Mutating a minibinder against cytokinin riboside 5'-monophosphate phosphoribohydrolase

The starting design is a 78-residue minibinder that lays its first and third helices against cytokinin riboside 5'-monophosphate phosphoribohydrolase.

Target sequence: MKIGIFCSANDNIDPDFFKLTAELGRWVGEQGHTLVFGGSNQGLMECIGRAAHEAGAQTVGVVPRILEAGGRVSDSVDVNIACDNLSDRKELILARSDVFVALPGGIGTLDEVFTVAAAHTIGYHRKRVVLYNMKGFWDRAIDMLDDLQCRGFIRGRWTDFITVADSLDEVVAALG

Starting design: GKKRKYTKAELLDLLNQLDEMMKEHFEKHGSSIYEEAKKKVDATYKALDESNDNEEDNIKIFKMIMDVLDLVYDDIFD

Predicted complex (target, then binder):
Amino acid sequence: MKIGIFCSANDNIDPDFFKLTAELGRWVGEQGHTLVFGGSNQGLMECIGRAAHEAGAQTVGVVPRILEAGGRVSDSVDVNIACDNLSDRKELILARSDVFVALPGGIGTLDEVFTVAAAHTIGYHRKRVVLYNMKGFWDRAIDMLDDLQCRGFIRGRWTDFITVADSLDEVVAALG
Amino acid sequence: GKKRKYTKAELLDLLNQLDEMMKEHFEKHGSSIYEEAKKKVDATYKALDESNDNEEDNIKIFKMIMDVLDLVYDDIFD
């Protein structure tokens, strides 16, 4: 299957996130899946790309032309898809992936998660996003979603379109 | 890294792309980094307008663009 990854490209984060990300990347490659990601050569993004590539996955990077010009494309990208802006990057990752996994990240990662989730709620697709809740990283986002649902600002259950996984085994189970 | 030569027209296209990405990312959130980066972008547009389409000028402009990218990278590209 084609697994889309949303994550931080920031190197200055908890080392345990790198370890867990590498384990997921190895699983992706060992299972013969395709990795679809931002293609950057930094942070968890480089980590997942390298681990998956080394384990035998085909890796598809969706890379803004300014990053390619700046030498910021991972050497672990097998297929480079150029894009012109962040909106195109999200659309191409969405179009090229069957399912998504969100690793620790910031505003850009949240934007990507909620872009997939919102498109699901209005029927553009039925693709799922899995929050890989490494060391409880997503706990506050989960609390926020629970609160919005409790207060009537989410129709139905947010767990219908966002799955929480607290371990690699749960990520694997959620991916099917 | 691959060393590629960029024309004046290609440099304008890269700068426009970076400027639009900065606007898209920072539109709703004021930032001292954005204000600093925007000043550098404006200076780069001016230098580009005054430049000639030759290797020496184009290398200088490319470095100015990369300085802006380096400044905003962590905030825009996660």

The binder's L14, L18, M21, F62, M66, L69 and F77 cover a largely nonpolar stretch from target P64 to G70. Around it, binder D13 and D70 form salt bridges with target R65 and R72, while binder E24 and Y73 hydrogen-bond to target S87 and S40. All structures and binding outcomes here are computational estimates, and none has been measured.

Each mutant is made from, and compared with, the best design so far, called the template. Residues belong to the binder unless identified as the target's.

1. Q: What does D78->N do at the C-terminus? A: Predicted binding is about unchanged, so the template stays. D78 hydrogen-bonds to the backbone of target A9 and G108, whereas the neutral asparagine bonds to that of target A9 and N10. Elsewhere, M66 picks up target A69 and M21 loses target I66. The exchanges appear to balance.

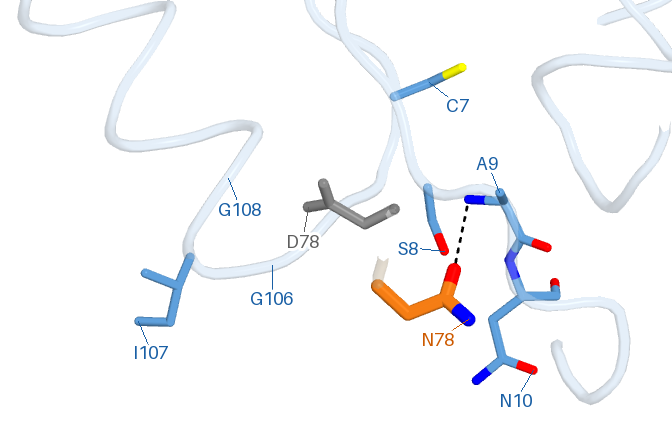
D78->N near target A9, N10 and G108, with the old side chain in gray, the new one in orange and target residues in blue. Dashes in these pictures mark polar contacts in a single prediction; only those that persist from model to model count as bonds in the text.

2. Q: How do Q17->R and E24->D in helix 1 fare with F62->I in helix 3? A: This mutant is predicted to bind far more weakly and is dropped. In the template, Q17 lies against target R65, E24 meets target L86 and S87, and F62 touches target A69. The mutant cannot be placed reliably. Repulsion between arginines or the shorter reach of the other replacements could be responsible.

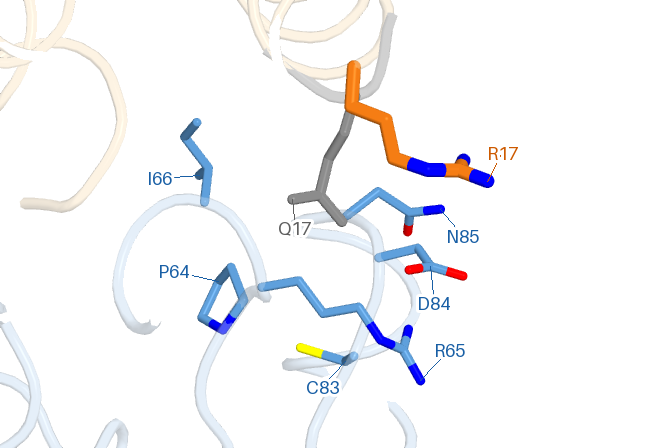
Q17->R beside target R65, I66 and D84.

3. Q: What comes of V68->I in helix 3? A: The calculation rates it about level, and valine stays. Neither side chain keeps a contact with the target, so the extra carbon presumably has nothing to add to the interface.

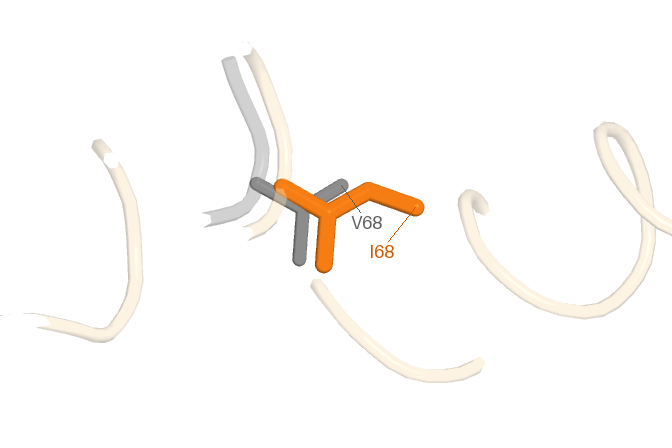
V68->I, with no target residue near enough to draw.

4. Q: What happens with L18->K in helix 1? A: It is strongly disfavored by the calculation and is not kept. L18 rests against target I66, while the lysine mutant has no dependable binding position. A likely reason is the cost of burying a charge against a hydrophobic side chain.

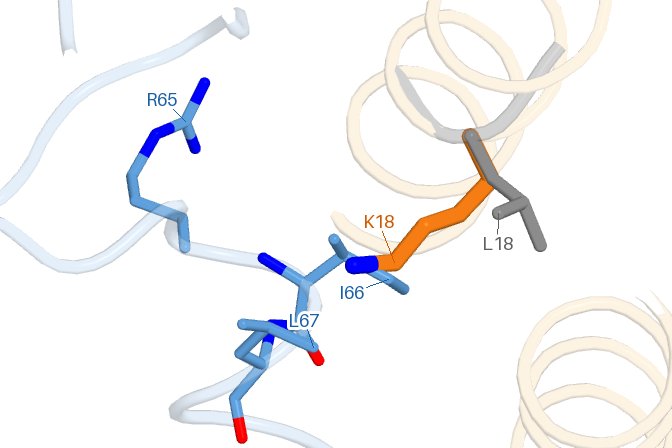
L18->K near target R65, I66 and L67, with the mutant laid onto the template's pose.

5. Q: How does Q17->I in helix 1 compare? A: It is predicted to bind more tightly and becomes the template. Glutamine touches target R65; isoleucine keeps that contact and also reaches target I66 and D84. A branched, nonpolar side chain seems to fit well between target I66 and the hydrocarbon stem of the neighboring arginine.

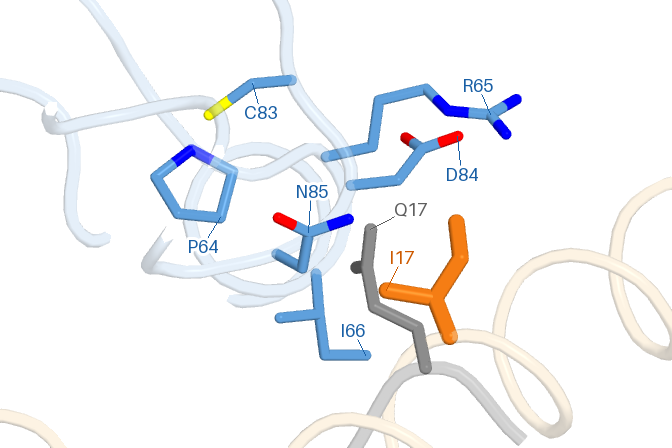
Q17->I among target R65, I66 and D84.

6. Q: What is the effect of K46->A in helix 2? A: The prediction hardly moves, and the template is retained. Neither lysine nor alanine engages the target steadily, which probably explains why removing this charge matters so little.

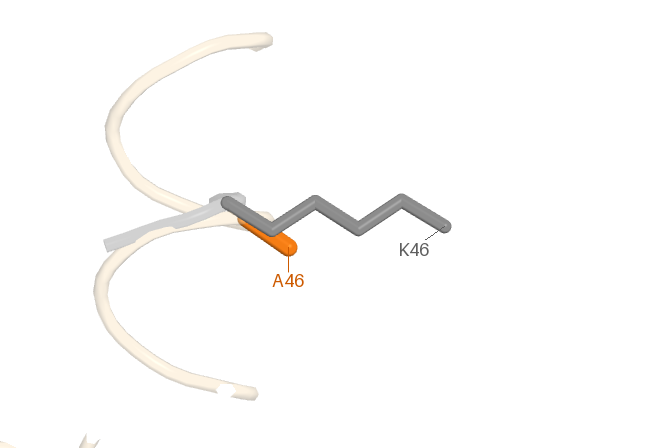
K46->A, with no target residue in drawing range.

7. Q: What does Y73->L do in helix 3? A: It is predicted to weaken binding, so tyrosine stays. In this template, Y73 hydrogen-bonds to target Q42 and lies against target Q42, L67 and R72. Leucine retains only target R72. E24 gains contact with target L86, including a hydrogen bond to its backbone, but this apparently cannot make up for the ring and hydroxyl.

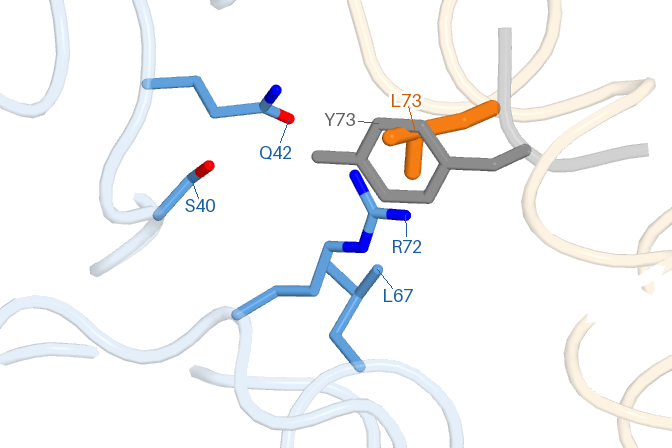
Y73->L with target S40, Q42, L67 and R72.

8. Q: What follows from K2->P in the N-terminal loop with S32->E and V41->A in helix 2? A: The mutant comes out about even and is not adopted. K2 only grazes target E68 and A69, and proline makes no lasting contact here. Positions 32 and 41 stay off the interface. M21 loses target I66, with no evident net cost.

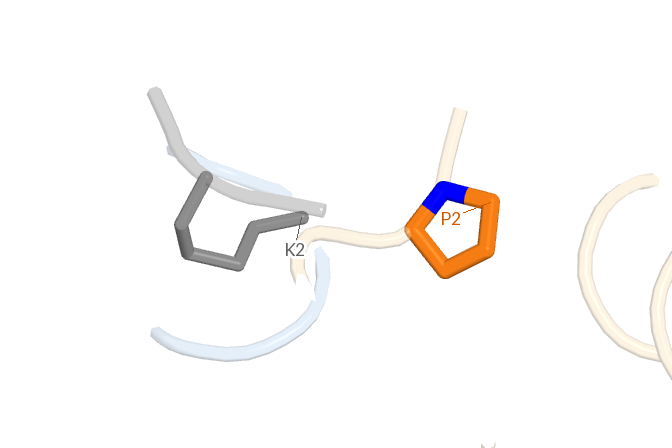
K2->P, with the old binder laid onto the new pose and no target residue close enough to show.

9. Q: How do L18->W and M21->L in helix 1 fare together? A: The pair comes out ahead in the prediction and is carried forward. Tryptophan keeps position 18 against target I66. Position 21 moves from target P64, I66 and L86 to target N85 and L86. Both sites remain hydrophobic and may share the surface more comfortably, but neither mutation can be credited alone.

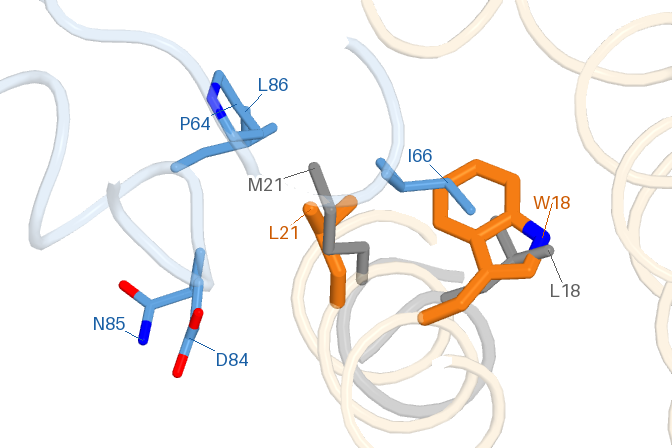
L18->W and M21->L beside target P64, I66, N85 and L86.

10. Q: What about Y73->M in helix 3? A: This mutant is a poorer predicted binder and is set aside. Here tyrosine hydrogen-bonds to target S40 and touches target Q42, L67 and R72, while methionine reaches only target L67. New hydrogen bonds from D78 to the backbone of target A9 and G108 do not compensate. As with leucine, hydrophobicity alone seems insufficient at this partly polar site.

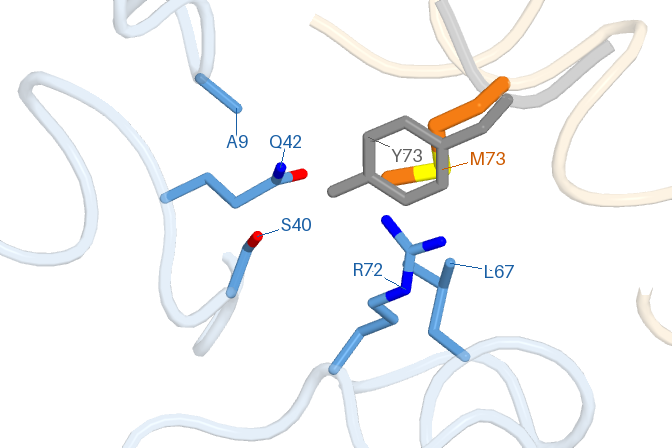
Y73->M among target S40, Q42, L67 and R72.

11. Q: What happens when Y6->V in the N-terminal loop joins I17->M in helix 1 and D70->E in helix 3? A: The mutant falls far behind in the prediction and is discarded. In the template, Y6 brushes target A69, I17 touches target D84, and D70 forms a salt bridge with target R72. No trustworthy arrangement emerges for the mutant. Lengthening the acid or losing the branched shape at 17 might spoil the fit, but the effects cannot be separated.

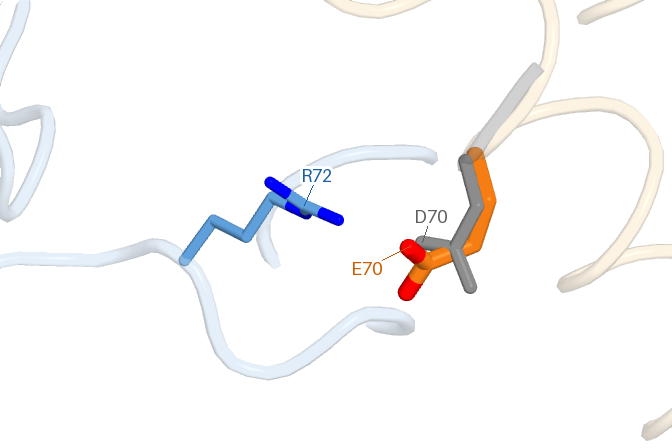
D70->E beside target R72, with the mutant superimposed on the template's pose.

12. Q: What do L69->G and Y73->S do in helix 3? A: They are predicted to weaken binding greatly, and neither is kept. L69 covers target I66 and L67, and Y73 spans target S40, Q42, L67 and R72. The mutant's placement is uncertain. Removing so much side chain plausibly hollows out the interface, and glycine may also loosen the helix.

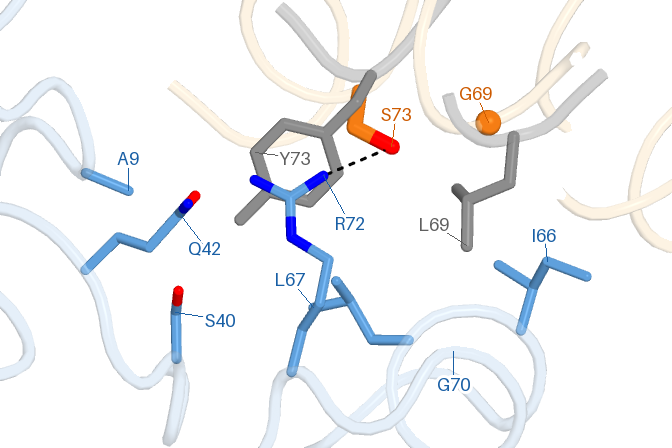
L69->G and Y73->S near target S40, Q42, I66, L67 and R72.

13. Q: How does S31->G, in the loop before helix 2, compare? A: It is favored by the calculation and joins the template. Neither residue has a persistent target contact, so the contacts do not explain the result. Glycine allows backbone angles that are difficult for other residues and might ease the turn.

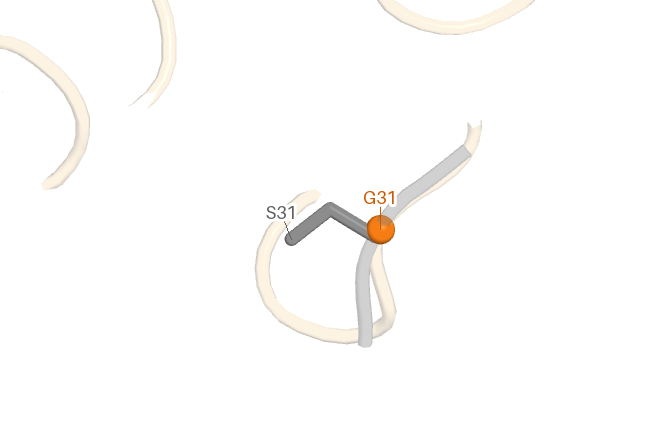
S31->G, with no target residue close enough to appear.

14. Q: What does K2->P do on its own? A: Predicted binding stays about the same, and the template is unchanged. Neither lysine nor proline holds on to the target here, so stiffening this part of the N-terminal loop seems to offer little by itself.

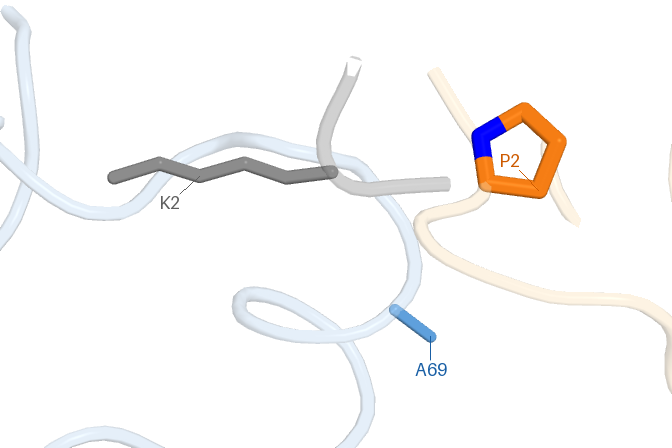
K2->P near target A69, with the old binder laid onto the new pose.

15. Q: What results from combining K2->P, K3->N and D78->N at the ends of the chain? A: The mutant is a better predicted binder and becomes the template. P2 now touches target G71, and the G1 backbone hydrogen-bonds to target E68, while position 3 remains unengaged. Position 78 trades a hydrogen bond to the backbone of target G106 for one to that of target N10, and L69 loses target L67. K2->P alone and, on an earlier template, D78->N alone change little, so the gain may come from K3->N or from the combination.

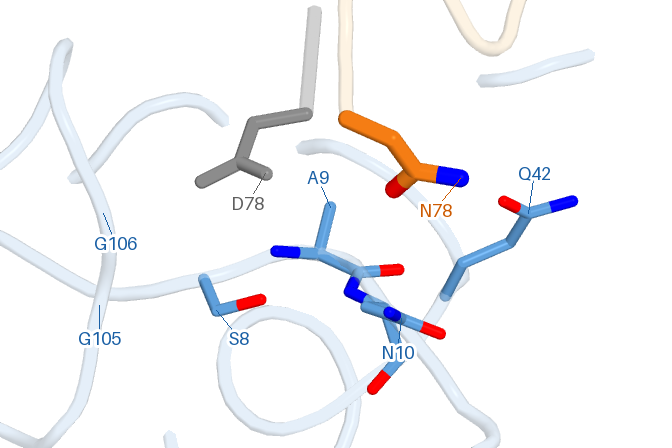
D78->N near target A9, N10 and G106.

16. Q: How do L21->M and K28->P in helix 1 fare with N78->S at the C-terminus? A: The mutant is predicted to bind more weakly and is not retained. Methionine keeps target N85 and adds target P64, while P2 gains target G70 and F77 gains target I66. Serine loses the hydrogen bond to target N10 and only skims that loop. Position 28 has no steady target contact either way, but proline could disrupt its helix. That or the lost bond may outweigh the added packing.

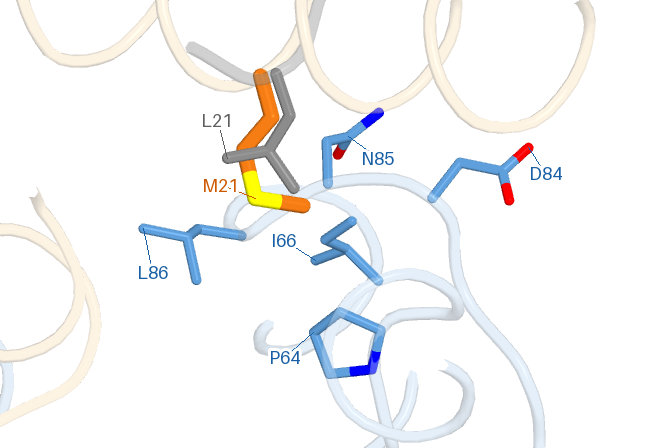
L21->M beside target P64, N85 and L86.

17. Q: What is the effect of I17->T with W18->I in helix 1? A: The pair is disfavored by the calculation, and the template stands. Threonine replaces isoleucine's packing against target R65 and D84 with a hydrogen bond to target R65. Position 18 still meets target I66, and F77 gains target P64. Lost nonpolar packing at 17 would fit the Q17->I result, though isoleucine at 18 may also contribute.

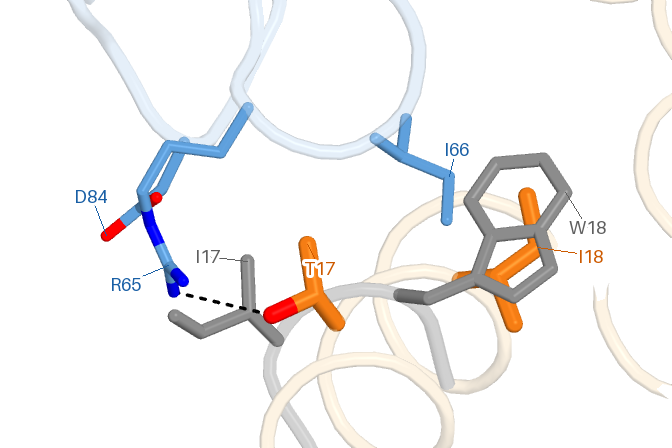
I17->T and W18->I with target R65, I66 and D84.

18. Q: What comes of W18->L in helix 1 with S32->E in helix 2? A: The prediction is about level, so neither is adopted. Leucine touches target I66 as tryptophan does, and position 32 stays clear of the target. I17 gains target I66 and L69 regains target L67. This suggests that tryptophan's bulk is not essential and that neighbors can adjust around a leucine.

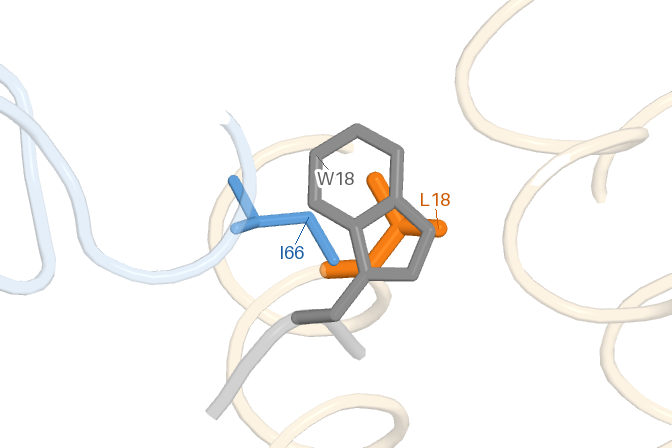
W18->L against target I66.

The best design overall is mutant 15, which carries K2->P, K3->N, Q17->I, L18->W, M21->L, S31->G and D78->N. It is predicted to bind far more tightly than the starting design, and its interface is modelled with confidence.

Final design: GPNRKYTKAELLDLLNIWDELMKEHFEKHGGSIYEEAKKKVDATYKALDESNDNEEDNIKIFKMIMDVLDLVYDDIFN

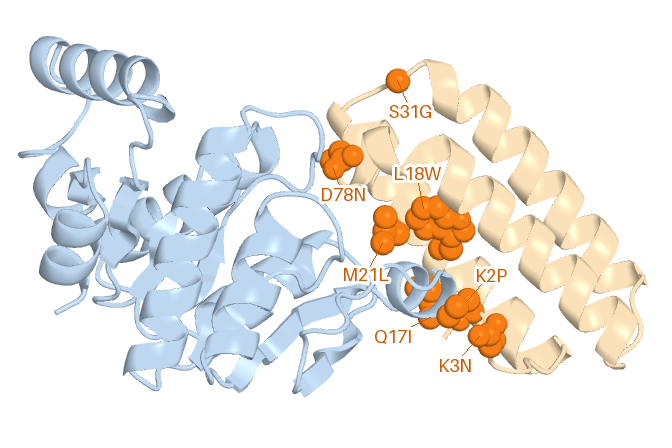
The whole final complex, with the target in pale blue, the binder in pale orange and side chains that differ from the start as orange spheres.

The predictions favor a hydrophobic face over target I66, L67 and A69, supplied by L14, W18, F62, M66, L69 and F77. Position 18 accepts leucine or tryptophan. At 17, beside target R65 and D84, isoleucine is favored over glutamine. Leucine at 21 sits against target N85, although its benefit is seen only alongside another mutation. At 73, tyrosine is preferred to leucine or methionine, probably because it combines broad packing with a hydrogen bond to target Q42 or S40.

Around this face, the best design keeps the acids D13 and D70 paired with target R65 and R72, and E24 bonded to target S87, though none is tested alone. The calculation also favors glycine at 31 and the combination of P2, N3 and N78. It argues against lysine at 18 and against replacing Y73, and more tentatively, since they occur only in combined mutants, against arginine or threonine at 17, glycine at 69 and proline within helix 1.